Scientist: The site on this DUF2750 domain-containing protein from Nitrospinaceae mixes tryptophans and aliphatic side chains with charged and polar groups. How does a 94-residue minibinder cover the greasy parts while satisfying the polar ones?

The target is MSQEMDENQFQTLIKLDPGQRYRFAIQKFIETEEVWSLAEDQLWAVGQDPMGRQFLPIWPHPDLANRCRTNNWTGYHPRVITLKAWQERWISGIHSANKFISVFPVPKAGAVMVSPERMRRDLDAQMNLGNQ

The starting binder is SNYYGLKNLDLITQLLMFTWAIQDYAGKMTPEEFERELRKVIKRIKEQSIKMAREALEATIEDVKENASEKIKKLLLEVLEKVLEEVKEEEAKQ

Structure prediction before any mutation:
Amino acid sequence: MSQEMDENQFQTLIKLDPGQRYRFAIQKFIETEEVWSLAEDQLWAVGQDPMGRQFLPIWPHPDLANRCRTNNWTGYHPRVITLKAWQERWISGIHSANKFISVFPVPKAGAVMVSPERMRRDLDAQMNLGNQ
Amino acid sequence: SNYYGLKNLDLITQLLMFTWAIQDYAGKMTPEEFERELRKVIKRIKEQSIKMAREALEATIEDVKENASEKIKKLLLEVLEKVLEEVKEEEAKQ
Repeated sequence: MSQEMDENQFQTLIKLDPGQRYRFAIQKFIETEEVWSLAEDQLWAVGQDPMGRQFLPIWPHPDLANRCRTNNWTGYHPRVITLKAWQERWISGIHSANKFISVFPVPKAGAVMVSPERMRRDLDAQMNLGNQ
Repeated sequence: SNYYGLKNLDLITQLLMFTWAIQDYAGKMTPEEFERELRKVIKRIKEQSIKMAREALEATIEDVKENASEKIKKLLLEVLEKVLEEVKEEEAKQ
């Protein structure tokens, strides 16, 4: 498959409910060993939900990050974090900063908002299933 | 749901994330390149508050001391502490 996502794949994925998108993303992070977010110059996209929780948005593919930007992120572009760096550094850092993770947000729809600890457990669990 | 995008709202977290990202590329970045990119981020933080720039550097130094791999920790701290002292001098002149 090319690096670019075709329109049929995109439309299928953005119509999934938040839980389905979360499970798809977890599987893809493991398959590709990549976590995608958005950045501009050396600043990363950070959001805040209506309850005041701050979060880092992530996507399982750069085309999804690029096409699913919301709010004030129109000048940002996809930037990769390796799954290794995500597990070894980013998860614990986001936890220490009292932030959350928004997984696979799409325009005009909610996303799973997960704690770093919960995401770590979900990644570990999925990796164990793949090894069995 | 309505999620609000945050440009530059949490600049301390931004500097932390910058250093987490840089650590992934440490074998491909010279100390001079790290310092140049760090100074770009610090300049943007100082445009809002020199006190916030000092606080972000202090928090980042603490994070690096505790969490960075030993291979790159010394390089990161030398640059971060150098820039922190410059920011402290600027702050003292205000």

Colleague: Mainly with its first helix, which lies against target W44, R89 and W90. Every structure and outcome here is computed, with no measured affinity behind it.

Scientist: Binder Q14, in that helix, touches target L43 and hydrogen-bonds to the W44 backbone. Does Q14Y compromise recognition?

Colleague: Yes, predicted recognition suffers. Tyrosine keeps the L43 contact but loses the hydrogen bond, and its ring may be too bulky here.

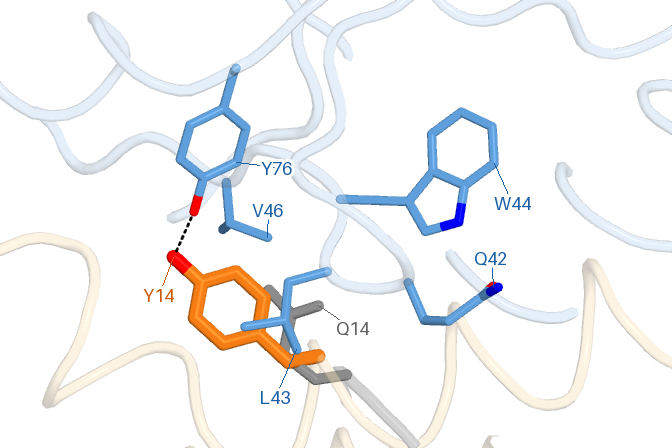
Q14Y near target L43 and W44, with the old side chain gray, the new one orange and target residues blue. Throughout, dashed lines are the polar contacts of just the one model drawn; only those that persist from model to model count as bonds in the text.

Scientist: Binder Q23 rests against target R89 and hydrogen-bonds to it. Does Q23R leave affinity intact?

Colleague: No, predicted affinity drops sharply, and the binder finds no reliable placement. Repulsion between the two arginines is a likely cause.

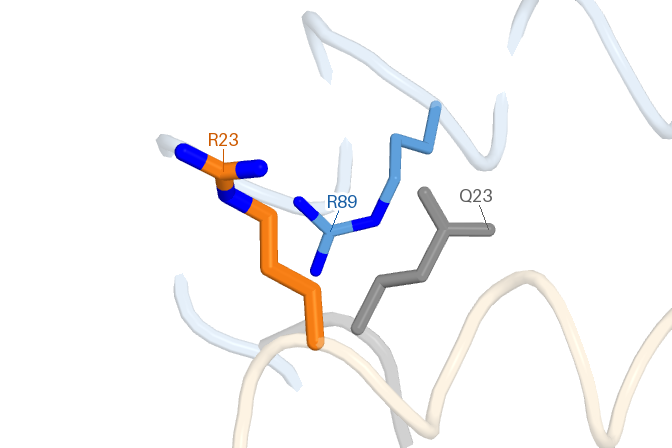
Q23R beside target R89.

Scientist: Binder F18 lies against target Q42. Is F18H stronger, weaker or unchanged?

Colleague: Much weaker, by prediction. Histidine only grazes target W44, and a new salt bridge from binder D63 to target R89 does not compensate. The smaller, more polar ring probably covers Q42 poorly.

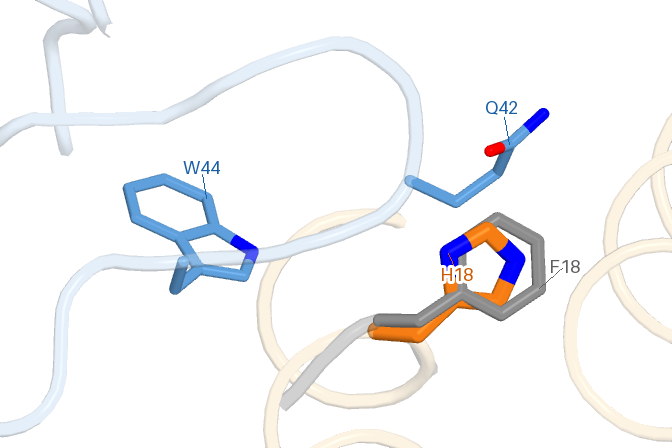
F18H with target Q42 and W44.

Scientist: Binder Y4, in the opening loop, brushes target G47 and Q48. How does Y4K compare with the running best?

Colleague: It matches it closely in predicted affinity and is not kept. Lysine just brushes target Q48 and N72, so neither side chain seems to contribute much in this pose.

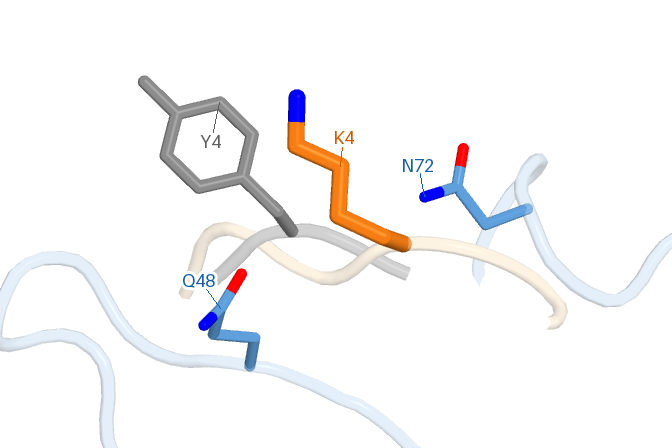
Y4K near target Q48 and N72, with the old binder overlaid on the new pose.

Scientist: Back to binder F18 and its contact with target Q42. Is F18G a poorer binder?

Colleague: Yes, far poorer in the prediction, with no dependable pose. Glycine removes the packing surface and may also loosen the helix.

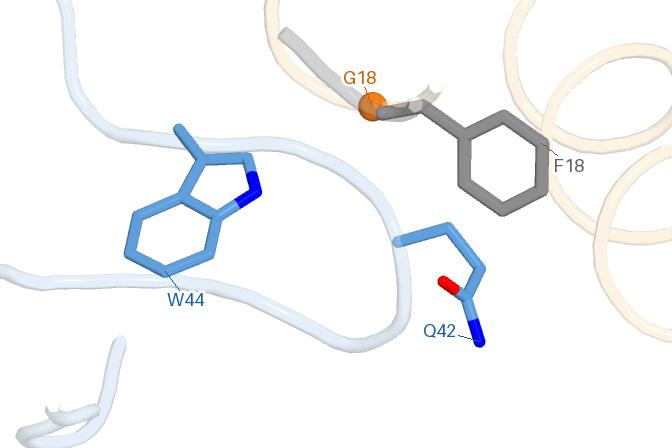
F18G with target Q42 and W44.

Scientist: Binder A21 sits against target W44. Is A21V worse at binding?

Colleague: Yes, it is predicted to be much worse. Valine reaches both W44 and W90 on the target, but its branching probably crowds a space suited to a methyl group.

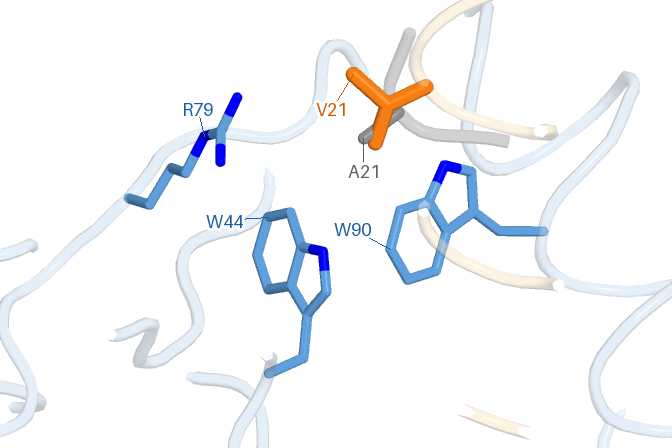
A21V among target W44, R79 and W90.

Scientist: Binder W20 covers target R89, W90, G93 and I94. Does W20A compromise recognition?

Colleague: Yes, computed recognition declines. Alanine still meets R89 and W90, with a backbone hydrogen bond to R89, but loses G93 and I94. Binder L9 and T13 gain contacts, apparently too little to replace the broad indole ring.

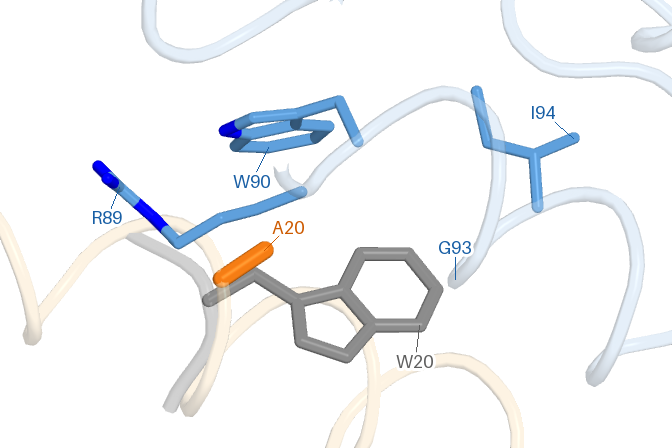
W20A facing target R89, W90, G93 and I94.

Scientist: Binder Q23 again, hydrogen-bonded to target R89. Does Q23E leave affinity intact?

Colleague: Predicted affinity actually increases, and this variant becomes the running best. Glutamate forms a salt bridge with R89, while binder D24 gains hydrogen bonds to target T82. Given the arginine result, complementary charge is a plausible explanation.

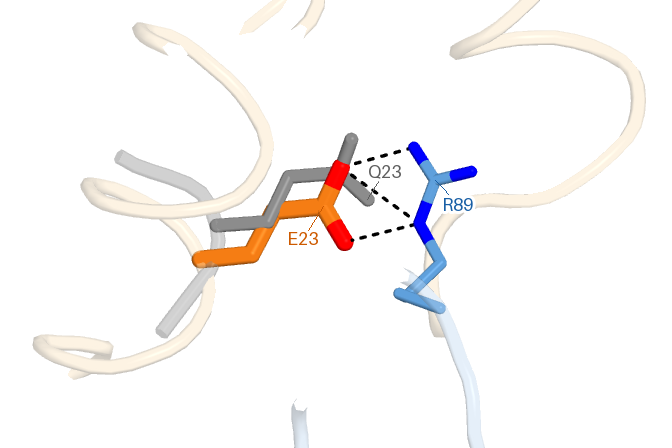
Q23E beside target R89.

Scientist: Binder M17 nestles against target W44 and W90. With Q23E in place, is M17Q stronger, weaker or unchanged?

Colleague: Essentially unchanged in predicted binding, so methionine stays. Glutamine keeps both tryptophans, reaches target L56 and hydrogen-bonds to the target's A45 backbone, while binder E23 loses its salt bridge. That hydrogen bond may offset the cost of burying an amide.

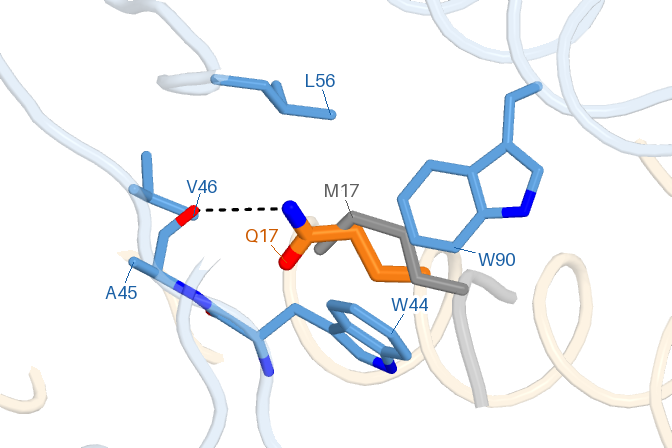
M17Q among target W44, A45, V46, L56 and W90.

Scientist: Binder Q14 now touches target L43 and W44, still bonding to the W44 backbone. How does Q14D compare with the running best?

Colleague: It outperforms it in the prediction and is carried forward with Q23E. Aspartate keeps only L43, and the pose shifts. Binder M17 gains target V46, W20 gains a backbone hydrogen bond to target W90, and E23 reaches target A85. Meanwhile, binder Y4 and L6 lose backbone bonds to the target. The shorter side chain may let the helix settle differently. Since Q14Y also gives up the W44 bond, that loss alone cannot explain its outcome.

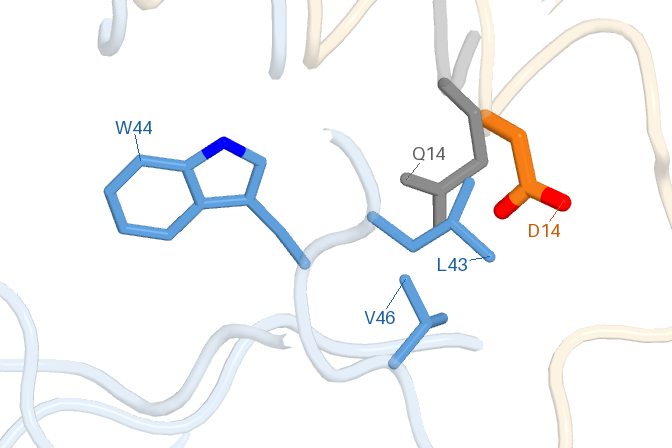
Q14D with target L43, W44 and V46.

Scientist: Binder N2, in the opening loop, only skims target N71. Is N2F a poorer binder?

Colleague: Yes, far poorer as modelled, with no trustworthy pose. So light an original contact does not explain the loss.

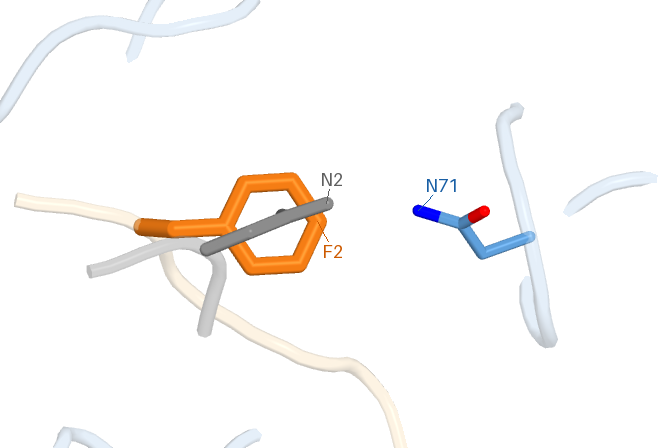
N2F near target N71.

Scientist: In the shifted pose, binder M17 touches target W44, V46, L56 and W90. Is M17Q worse than the running best on this background?

Colleague: Yes, predicted binding is much worse. Glutamine keeps the tryptophans and L56 but loses V46, and this time makes no hydrogen bond to A45. An unpartnered amide in a greasy pocket is probably costly, so a mutation tolerated in one pose need not transfer to another.

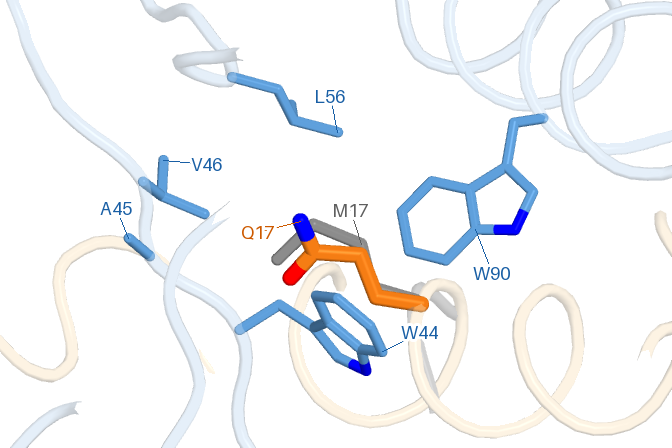
M17Q on the Q14D+Q23E background, among target W44, A45, V46, L56 and W90.

Scientist: Binder L16 hardly reaches target A97. Does L16F compromise recognition?

Colleague: Yes, predicted recognition weakens. Phenylalanine finds no lasting partner, binder W20 loses its backbone bond to target W90, and E23 leaves target A85. The ring may nudge the helix out of position.

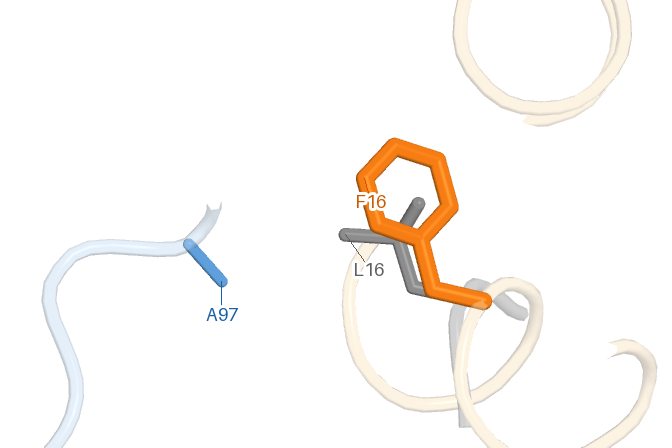
L16F near target A97.

Scientist: Binder N8, in the opening loop, has no persistent contact with the target. Does N8E leave affinity intact?

Colleague: No, computed affinity falls steeply. Glutamate makes no lasting contact either, so the contacts offer no explanation.

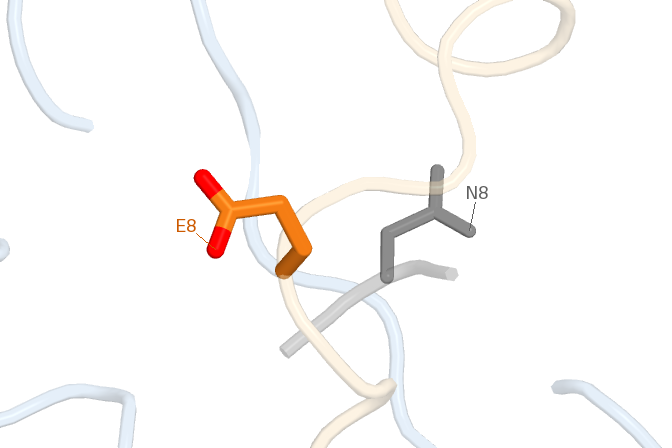
N8E with the old binder overlaid on the new pose and no target residue near enough to draw.

Scientist: Binder E23 now lies against target A85 and R89, close to the like-charged E88. Is E23Y stronger, weaker or unchanged?

Colleague: Predicted to be much weaker, with no convincing placement. Although the salt bridge is absent from the running best, an acid may still suit R89's surroundings better than a bulky neutral ring.

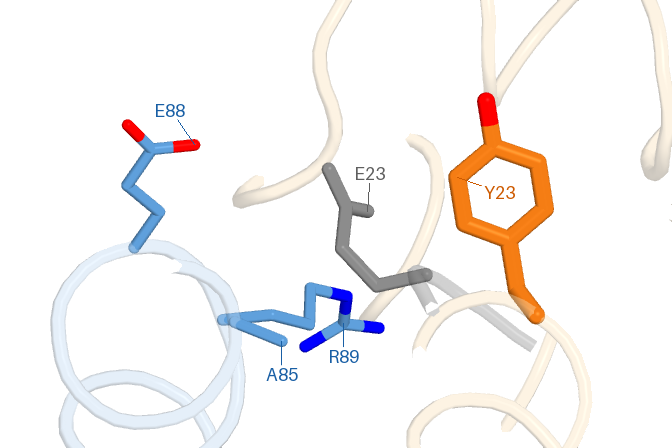
E23Y overlaid on the earlier design's pose, with target A85, E88 and R89.

Scientist: Binder A21 still sits against target W44. How does A21F compare with the running best?

Colleague: It falls far short in predicted affinity. The ring touches target W44, R79 and W90. Binder E23 regains its R89 salt bridge but leaves A85, and W20 loses its backbone bond to W90. As with valine, extra bulk seems to wedge the surfaces apart.

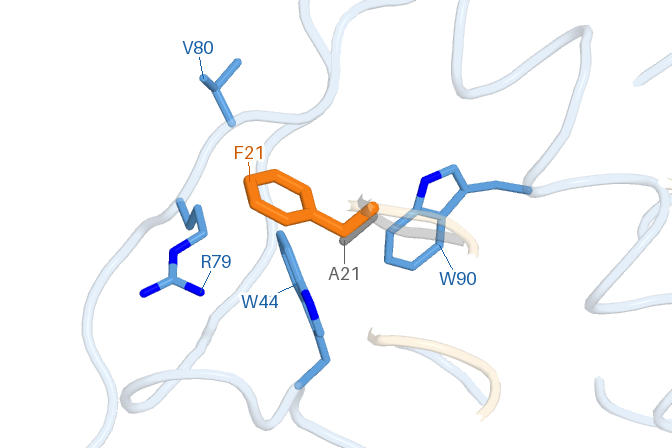
A21F among target W44, R79, V80 and W90.

Scientist: Binder F18 still lies against target Q42. Is F18I a poorer binder?

Colleague: Yes, much poorer by prediction. Isoleucine keeps the contact, and binder L6 regains its backbone bond to target V46, but binder E37, in the second helix, loses its hydrogen bond to Q42. Taken with histidine and glycine, this suggests that a large, flat, nonpolar ring matters.

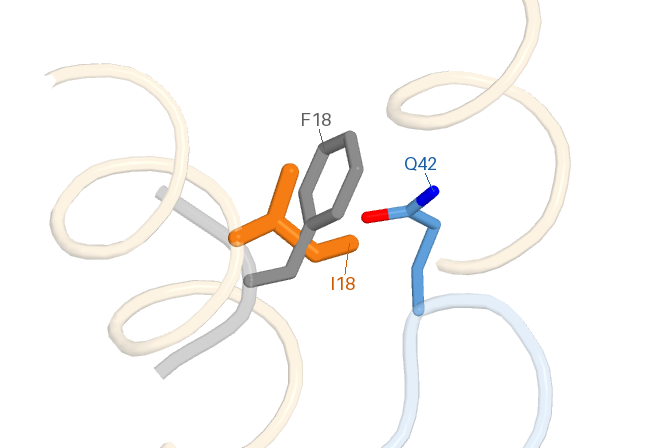
F18I beside target Q42.

Scientist: Binder D14 touches target L43. Is D14Y worse at binding?

Colleague: Yes, it is expected to be worse. Tyrosine keeps L43, so the contact itself explains little. It trails both glutamine and aspartate here, consistent with a preference for a smaller side chain.

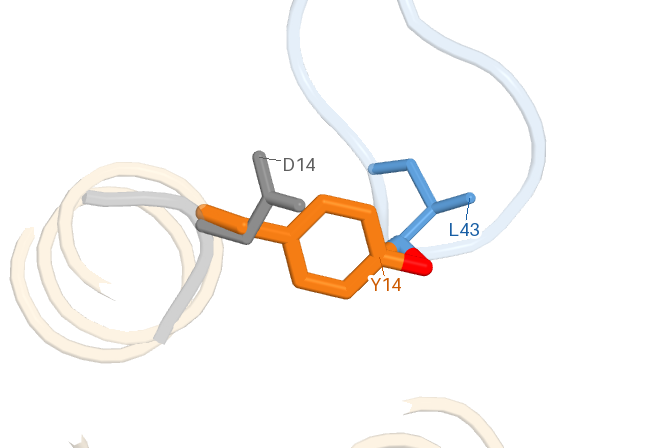
D14Y beside target L43.

Scientist: Which design comes out best overall?

Colleague: Q14D+Q23E, which has a confidently modelled interface and far better predicted binding than the start.

Its sequence is SNYYGLKNLDLITDLLMFTWAIEDYAGKMTPEEFERELRKVIKRIKEQSIKMAREALEATIEDVKENASEKIKKLLLEVLEKVLEEVKEEEAKQ

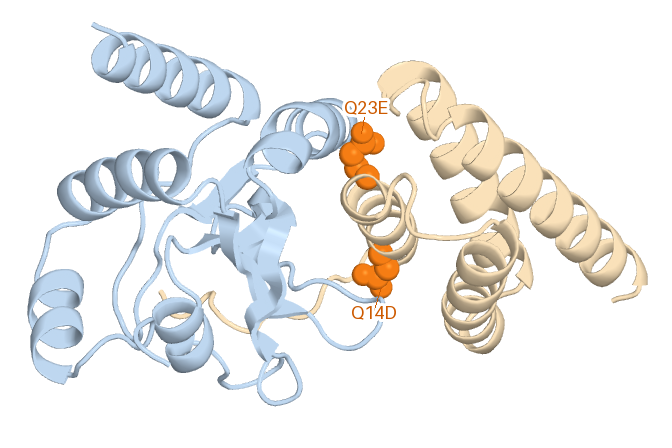
The whole final complex, with the target pale blue, the binder pale orange and the side chains that differ from the start as orange spheres.

Scientist: What does this target want from a binder?

Colleague: The predictions favor a closely fitted first helix. Binder M17 supplies a flexible nonpolar chain for the pocket of target W44, V46, L56 and W90, and W20 spreads a broad ring over the target helix from R89 to A97. Binder position 18 favors phenylalanine against target Q42, and position 21 a tiny alanine against W44.

At the edges, they favor a short aspartate at binder 14 beside target L43 and glutamate at 23 near target R89. Binder D10 pairs with target K99, D24 with T82, E37 with Q42 and D63 with R89, though no variant tests these directly.

They disfavor added bulk at binder 14, 16 and 21, arginine or tyrosine at 23, trimming the rings at 18 or 20, and an unpartnered polar group at 17. They also favor keeping the loop asparagines at 2 and 8, since even positions with little or no target contact can be costly to change.